Researcher: This site on a monooxygenase mixes nonpolar side chains, which favor burial, with amides and charged groups, which need hydrogen-bond partners once water is displaced. A nanobody has to accommodate both, across a surface of helix, loop and strand.

The target sequence is: MITIVAKNSIKQGKTEEFKLLAEKLINESRKESGCISYNLYEDSNNCNILTFIEEWENSEAINLHNNSEHFTSIVPKFGDLKQGQSEVNLYKRV

The starting nanobody is: QVQLVESGGGLVQAGGSLRLSCAASGFTFVPIIMAWYRQAPGKQRELVAAISNLGGTHYADFVKGRFTISRGNAKNTVYLQMNSLSVEDTAVYYCATLAMDLGGRRGWYWGQGTQVTVSS

Co-folded model of the target and the binder:
Amino acid sequence: MITIVAKNSIKQGKTEEFKLLAEKLINESRKESGCISYNLYEDSNNCNILTFIEEWENSEAINLHNNSEHFTSIVPKFGDLKQGQSEVNLYKRV
Amino acid sequence: QVQLVESGGGLVQAGGSLRLSCAASGFTFVPIIMAWYRQAPGKQRELVAAISNLGGTHYADFVKGRFTISRGNAKNTVYLQMNSLSVEDTAVYYCATLAMDLGGRRGWYWGQGTQVTVSS
């Protein structure tokens, strides 16, 4: 089991557009057989910080996700909504 | 760190073709997605096409079969074959990639752009 925490800073005024695209990405990602969970969270102190927290069975499941139609079609649309680089960290359960 | 170098832009007559190229370097792993965007004067930048590292593609609606995105054998190079060009395709074309840099940060990295000008 691998957990992904992907923290995104969103440009002012773009959070609703980001959330609409993310809803579609989440719904399609949850249909993948290797997806354990896939959720979007808003930072309690900063509404422009939106973080994906995902759980995957293994690294192969993540590779299939990164090459899926929903990832390839939706994730590039985030590029102009984000401010700066995303912070992406991977975790294994201990 | 991550660097993207575009080439292949220029002046072309309406109905003509161009092939854009982009090479990426300075990443830890092959880029997850490579993409082309464009920005016409006074317009917002818009996605043209994207390709995954296994070759899955996505095209903007306005492309309608005129452009083909492809990826080089080493997967660090992306191409855009542009056919049946019209004056409405005149823009600066940017290469962009979703990649992990040498410091381990995942993000979008952008080239400087290449001008495509279509004359009637």

How do the two meet?

Modeller: All structures and changes in binding here are computed from predicted interfaces, not measured. Numbering runs sequentially along each chain, without an antibody scheme. The binder's CDR1 lies against target F71, CDR2 hydrogen-bonds to target N67, and CDR3 reaches target Q85 and V88. Framework Y37 bonds to the backbone of target P76, and framework R45 forms a salt bridge with target D80. Each candidate mutates the binder and is compared with the parent, the best design so far.

Researcher: What does M100W do in CDR3?

Modeller: It is favored by the calculation and becomes the parent. Methionine has no stable contact with the target, whereas tryptophan rests against target V88 and L90. The broad indole probably buries nonpolar surface that the flexible methionine leaves exposed.

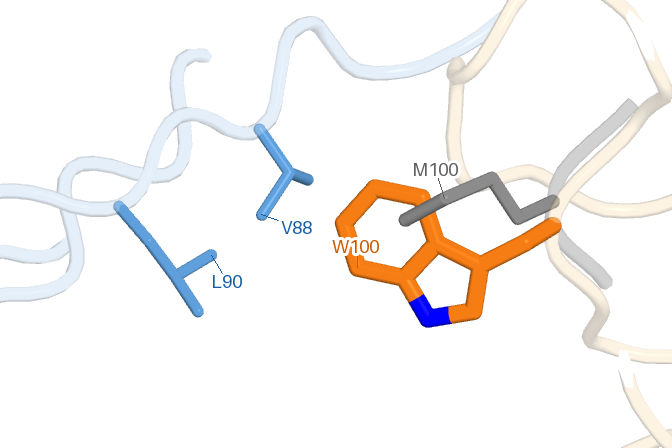
M100W beside target V88 and L90, with the old side chain gray, the new one orange and target residues blue. Throughout, dashed lines are the polar contacts of just the one model drawn; only those that persist from model to model count as bonds in the text.

Researcher: And G107E, in the same loop?

Modeller: Predicted affinity is lower, so glycine stays. Either residue only grazes target Q85. Elsewhere, binder R106 gains contact with target F71, but binder I32, Y37 and R45 lose packing against target F71, P76 and D80, respectively. Adding a charged side chain may shift how the whole nanobody sits.

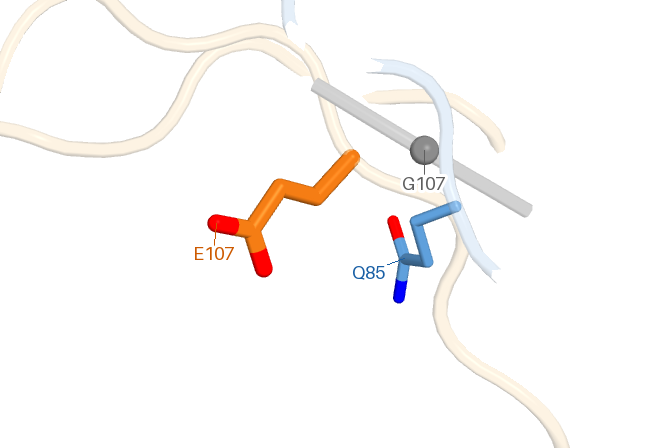
G107E with target Q85.

Researcher: How does R106Y in CDR3 compare?

Modeller: It scores about level with the parent and is not kept. Tyrosine preserves arginine's contact with target V88 and adds a hydrogen bond between its backbone and that of target S86. Binder N53 meanwhile loses its backbone bond to target N67, which may offset the gain.

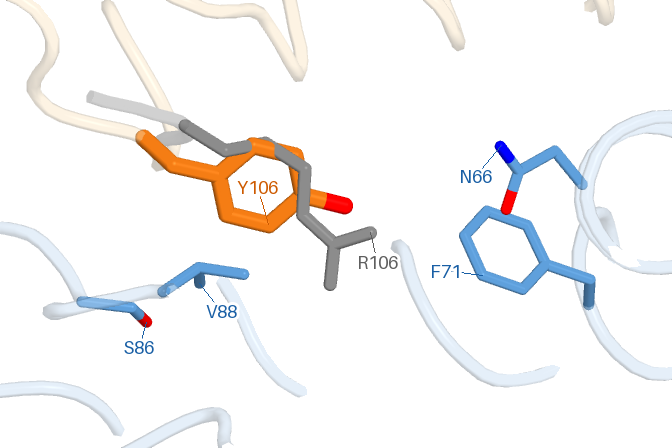
R106Y with target N66, F71, S86 and V88.

Researcher: What about W108D, also in CDR3?

Modeller: It is disfavored. Tryptophan covers target V75, P76 and G79 while its backbone bonds to target Q85. Aspartate keeps that bond and gains a salt bridge to target K82, but gives up the packing. The charge pair apparently cannot repay the loss of nonpolar burial.

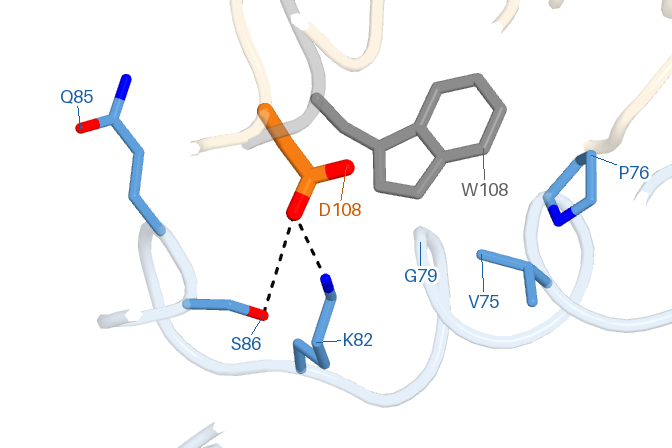
W108D with target V75, P76, G79, K82, Q85 and S86.

Researcher: Turning to CDR2, what happens with H58Q?

Modeller: It scores far below the parent. Histidine lies against target T72 and S73, while the glutamine candidate has no reliably predicted binding arrangement. The flat ring may matter, but there are no new contacts to interpret.

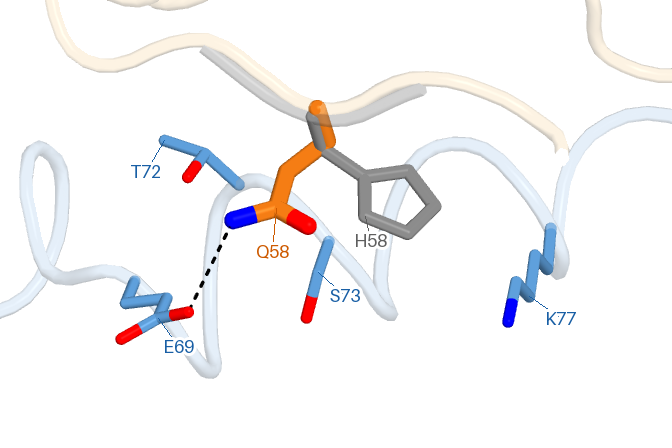
H58Q with target E69, T72, S73 and K77.

Researcher: And H58Y?

Modeller: It is predicted to be harmless, without a clear gain, so histidine stays. Tyrosine retains the contacts with target T72 and S73 and adds packing and a hydrogen bond to target K77. Either ring seems to suit this helical surface, and the extra contacts bring no evident benefit.

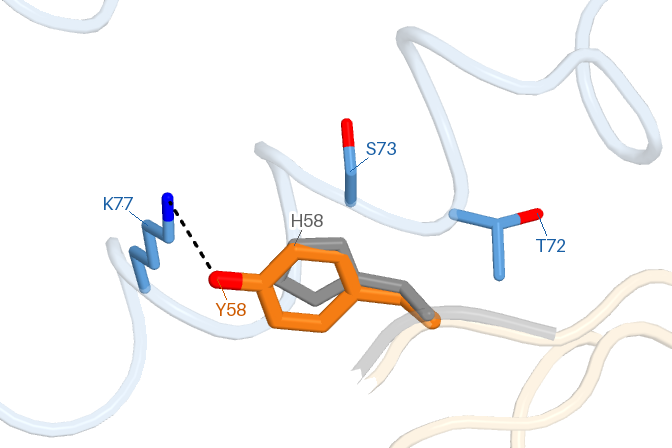
H58Y with target T72, S73 and K77.

Researcher: How does N53Y fare in CDR2?

Modeller: Predicted affinity is essentially unchanged, and the parent stands. Tyrosine loses asparagine's side-chain hydrogen bond to target N67 but keeps the backbone one, while binder F-free CDR3 residue R106 gains a backbone bond to target S86. The amide's bond may be dispensable, or the new bond may compensate.

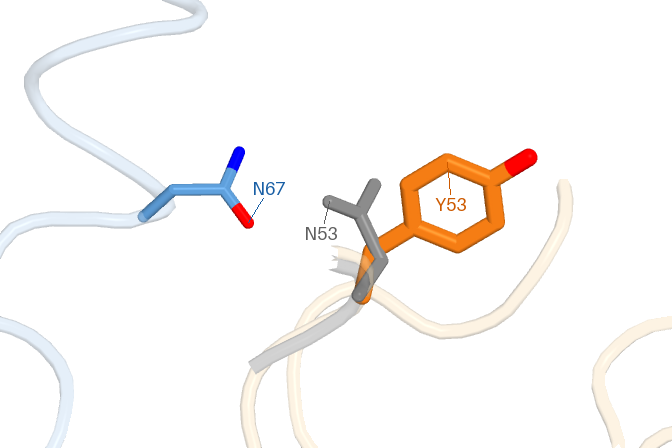
N53Y with target N67.

Researcher: What does A50V do at the start of CDR2?

Modeller: It is predicted to be harmful. Valine touches target P76 just as alanine does, but binder H58, W100 and W108 lose their respective contacts with target T72, V88 and G79. The two extra methyl groups plausibly wedge the surfaces apart.

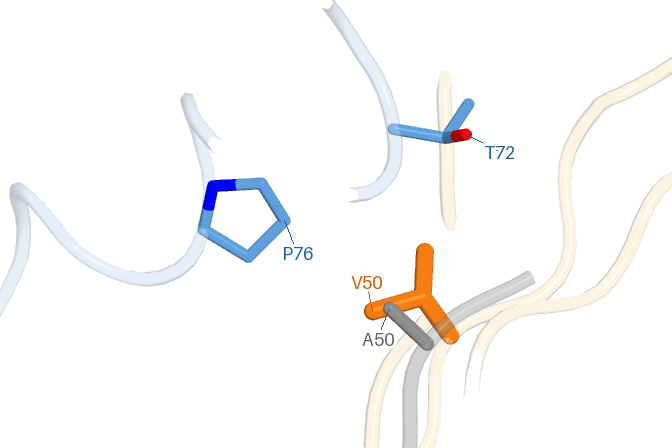
A50V with target T72 and P76.

Researcher: Back in CDR3, what about W108L?

Modeller: Predicted affinity is much lower. Leucine reaches only target G79, losing tryptophan's packing against target V75 and P76 and its backbone bond to target Q85. Binder A50 also parts from target P76, and binder H58 from target T72. Being hydrophobic appears insufficient here.

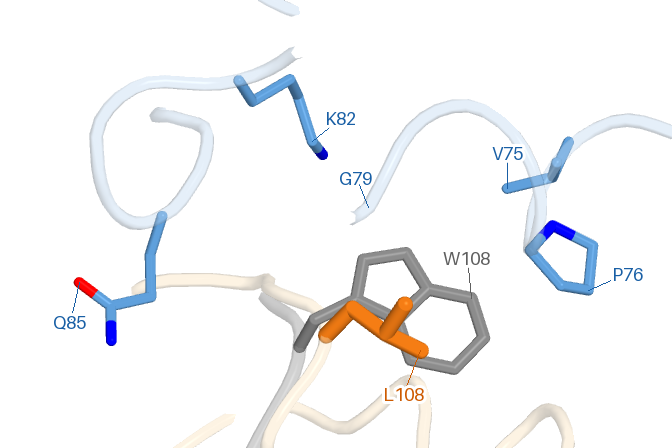
W108L with target V75, P76, G79, K82 and Q85.

Researcher: How does the calculation treat S52H in CDR2?

Modeller: It strongly disfavors it. Serine nestles against target N67 and hydrogen-bonds to it, whereas the histidine candidate cannot be placed with confidence. Histidine can form hydrogen bonds too, so its bulk or geometry is the likelier problem.

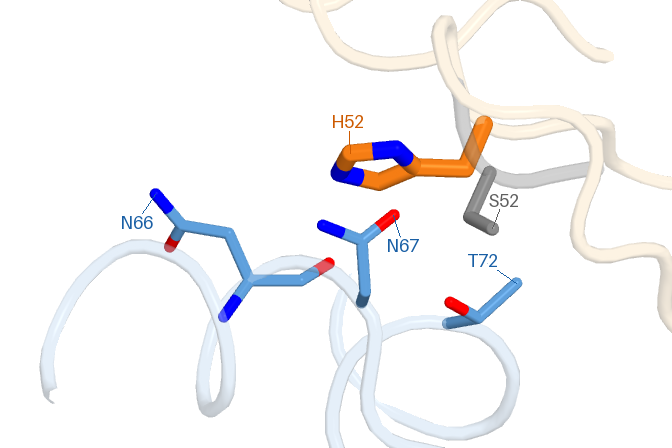
S52H with target N66, N67 and T72.

Researcher: What is the result for W108V?

Modeller: It falls far below the parent, with no dependable model of the complex. A short, branched side chain presumably cannot span target V75, P76 and G79 as the indole does.

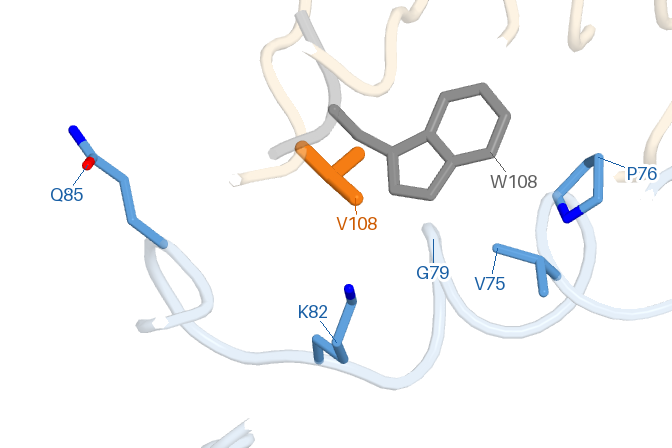
W108V with target V75, P76, G79, K82 and Q85.

Researcher: And for H58D?

Modeller: It is predicted to be very harmful. Aspartate keeps histidine's contact with target S73 but loses target T72. Binder I32, W100 and W108 also come away from target F71, V88 and G79, respectively. Together with glutamine and tyrosine, this suggests that an aromatic ring here helps seat the wider interface.

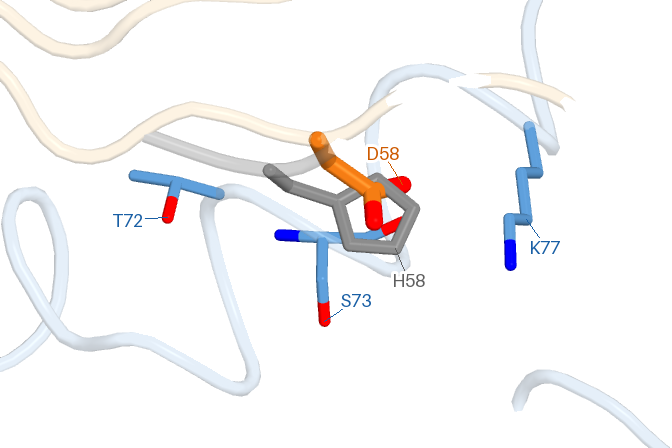
H58D with target T72, S73 and K77.

Researcher: Where does W108S rank?

Modeller: It scores below the parent, so tryptophan remains. Serine holds the backbone bond to target Q85 but none of the packing against the helix. Serine and aspartate both retain that bond and cost less than leucine or valine, so preserving the backbone's position may limit the damage.

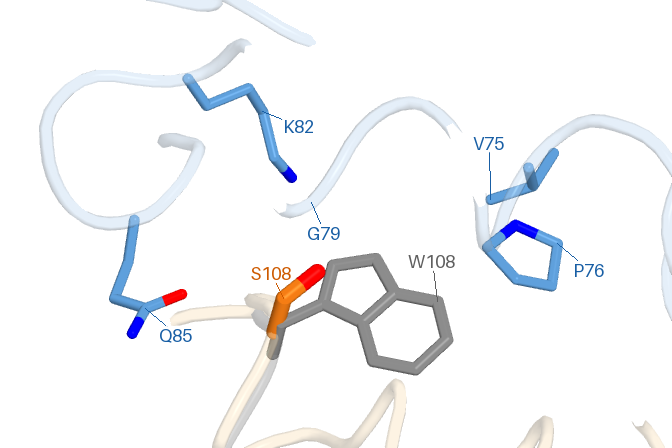
W108S with target V75, P76, G79, K82 and Q85.

Researcher: What does R106F do?

Modeller: Predicted affinity is higher, and the parent now carries M100W+R106F. Phenylalanine keeps the contact with target V88 and adds a backbone-to-backbone bond with target S86. Binder R105 now leans on target Q85, and binder G107 makes a backbone bond to it. The ring may settle CDR3 along the target's strand. Tyrosine makes the same bond to target S86 without scoring higher, so that bond alone does not explain the gain.

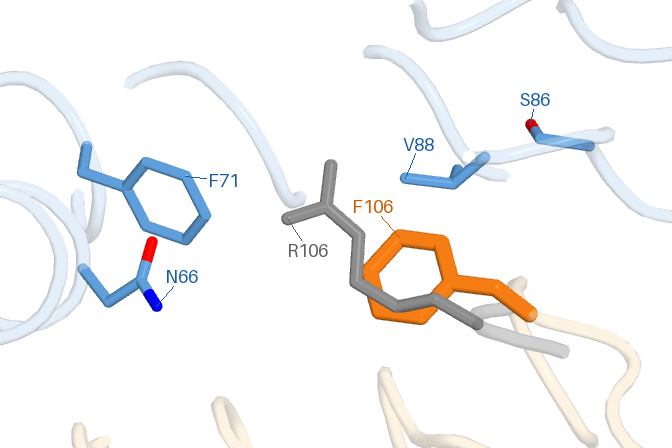
R106F with target N66, F71, S86 and V88.

Researcher: On that parent, how does W100S fare?

Modeller: The calculation disfavors it. Serine gives up tryptophan's contact with target V88 and finds no lasting replacement. Binder R105 and G107 lose their new interactions with target Q85, and binder N53 loses a hydrogen bond to target N67. As with methionine, the comparison suggests that the indole supplies useful packing, and it may also brace the loop.

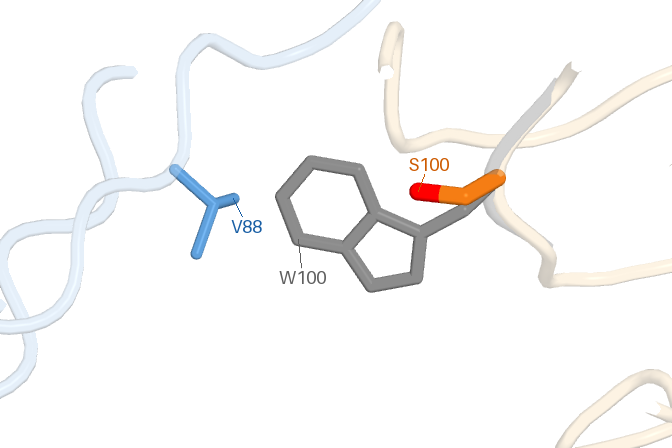
W100S with target V88.

Researcher: What about A50I?

Modeller: It scores far lower and yields no trustworthy binding geometry. Alanine fits against target P76, and the worsening from valine to isoleucine suggests there is little room for more than its methyl group.

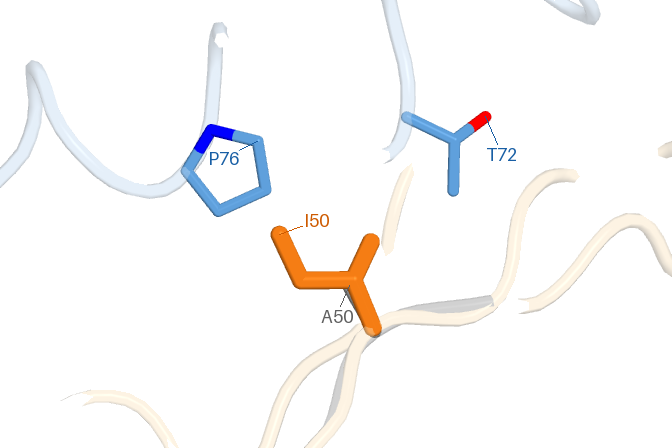
A50I laid onto the earlier design's pose, with target T72 and P76.

Researcher: How does L54I in CDR2 compare?

Modeller: Its predicted affinity is lower, so leucine stays. Isoleucine still touches target N67 but loses leucine's backbone bond to it, and the bond from binder G107 to target Q85 also disappears. The two side chains are the same size, so branching next to the backbone probably disturbs the loop's shape.

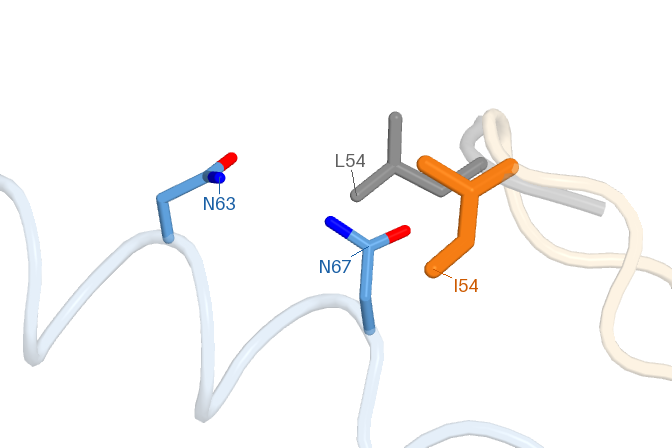
L54I with target N63 and N67.

Researcher: And G56V, in that same loop?

Modeller: It is predicted to be helpful and is carried into the parent. Glycine only brushes target T72, while valine lightly skims target N67, S68, E69 and T72. It may fill a shallow space or stiffen the loop, but such faint contacts do not establish the cause.

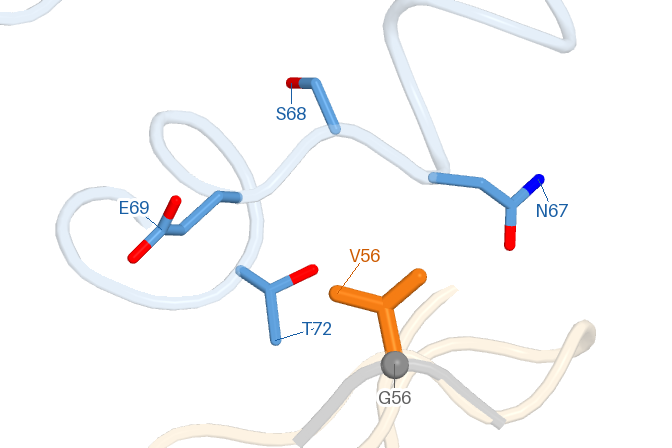
G56V with target N67, S68, E69 and T72.

Researcher: What happens with Y109W in CDR3?

Modeller: The calculation is neutral on it, and tyrosine is retained. Both rings rest against target Q85, and the larger one finds no additional partner.

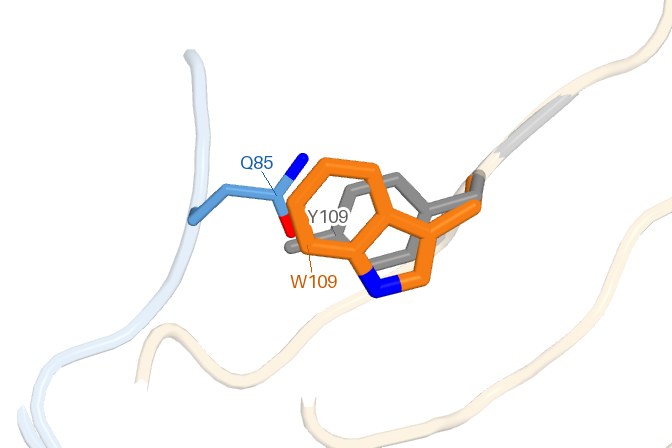
Y109W with target Q85.

Researcher: Which design ranks highest overall?

Modeller: The one carrying M100W+R106F+G56V. Its predicted affinity is far higher than the starting nanobody's, and its interface is modelled with confidence.

Its sequence is: QVQLVESGGGLVQAGGSLRLSCAASGFTFVPIIMAWYRQAPGKQRELVAAISNLGVTHYADFVKGRFTISRGNAKNTVYLQMNSLSVEDTAVYYCATLAWDLGGRFGWYWGQGTQVTVSS

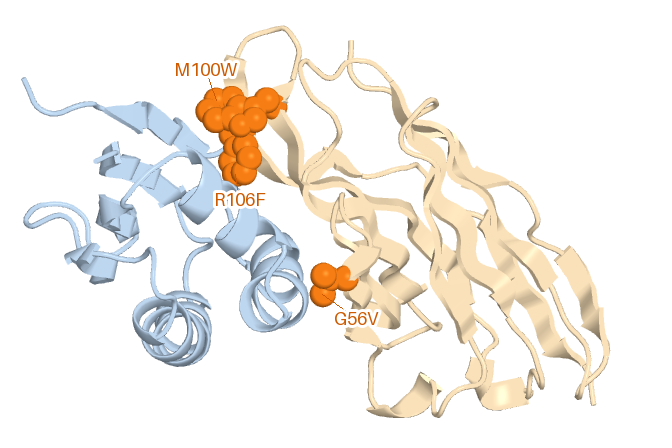
The whole final complex, with the target pale blue, the binder pale orange and side chains that differ from the start as orange spheres.

Researcher: What does this target want from a binder?

Modeller: The predictions favor aromatic side chains in CDR3: binder W108 across target V75, P76 and G79, and binder W100 and F106 against target V88, with the loop's backbone bonded to target Q85 and S86. In CDR2 they favor close fit: a small A50 against target P76, a small polar S52 and a leucine at 54 bonded to target N67, valine over glycine at 56, and histidine or tyrosine at 58 against target T72 and S73. Binder I32, I33 and L98 around target F71, and framework Y37 and R45 at target P76 and D80, complete the main contacts, though no candidate tests them.

The calculation tolerates tyrosine at binder position 53 and tryptophan at 109. It argues against added bulk at 50 or 52, isoleucine at 54, glutamate at 107, and removing the rings at 58, 100 or 108. A new salt bridge or hydrogen bond does not by itself raise predicted affinity here, and the favored designs add nonpolar side chains where there is room while preserving the backbone hydrogen bonds around them.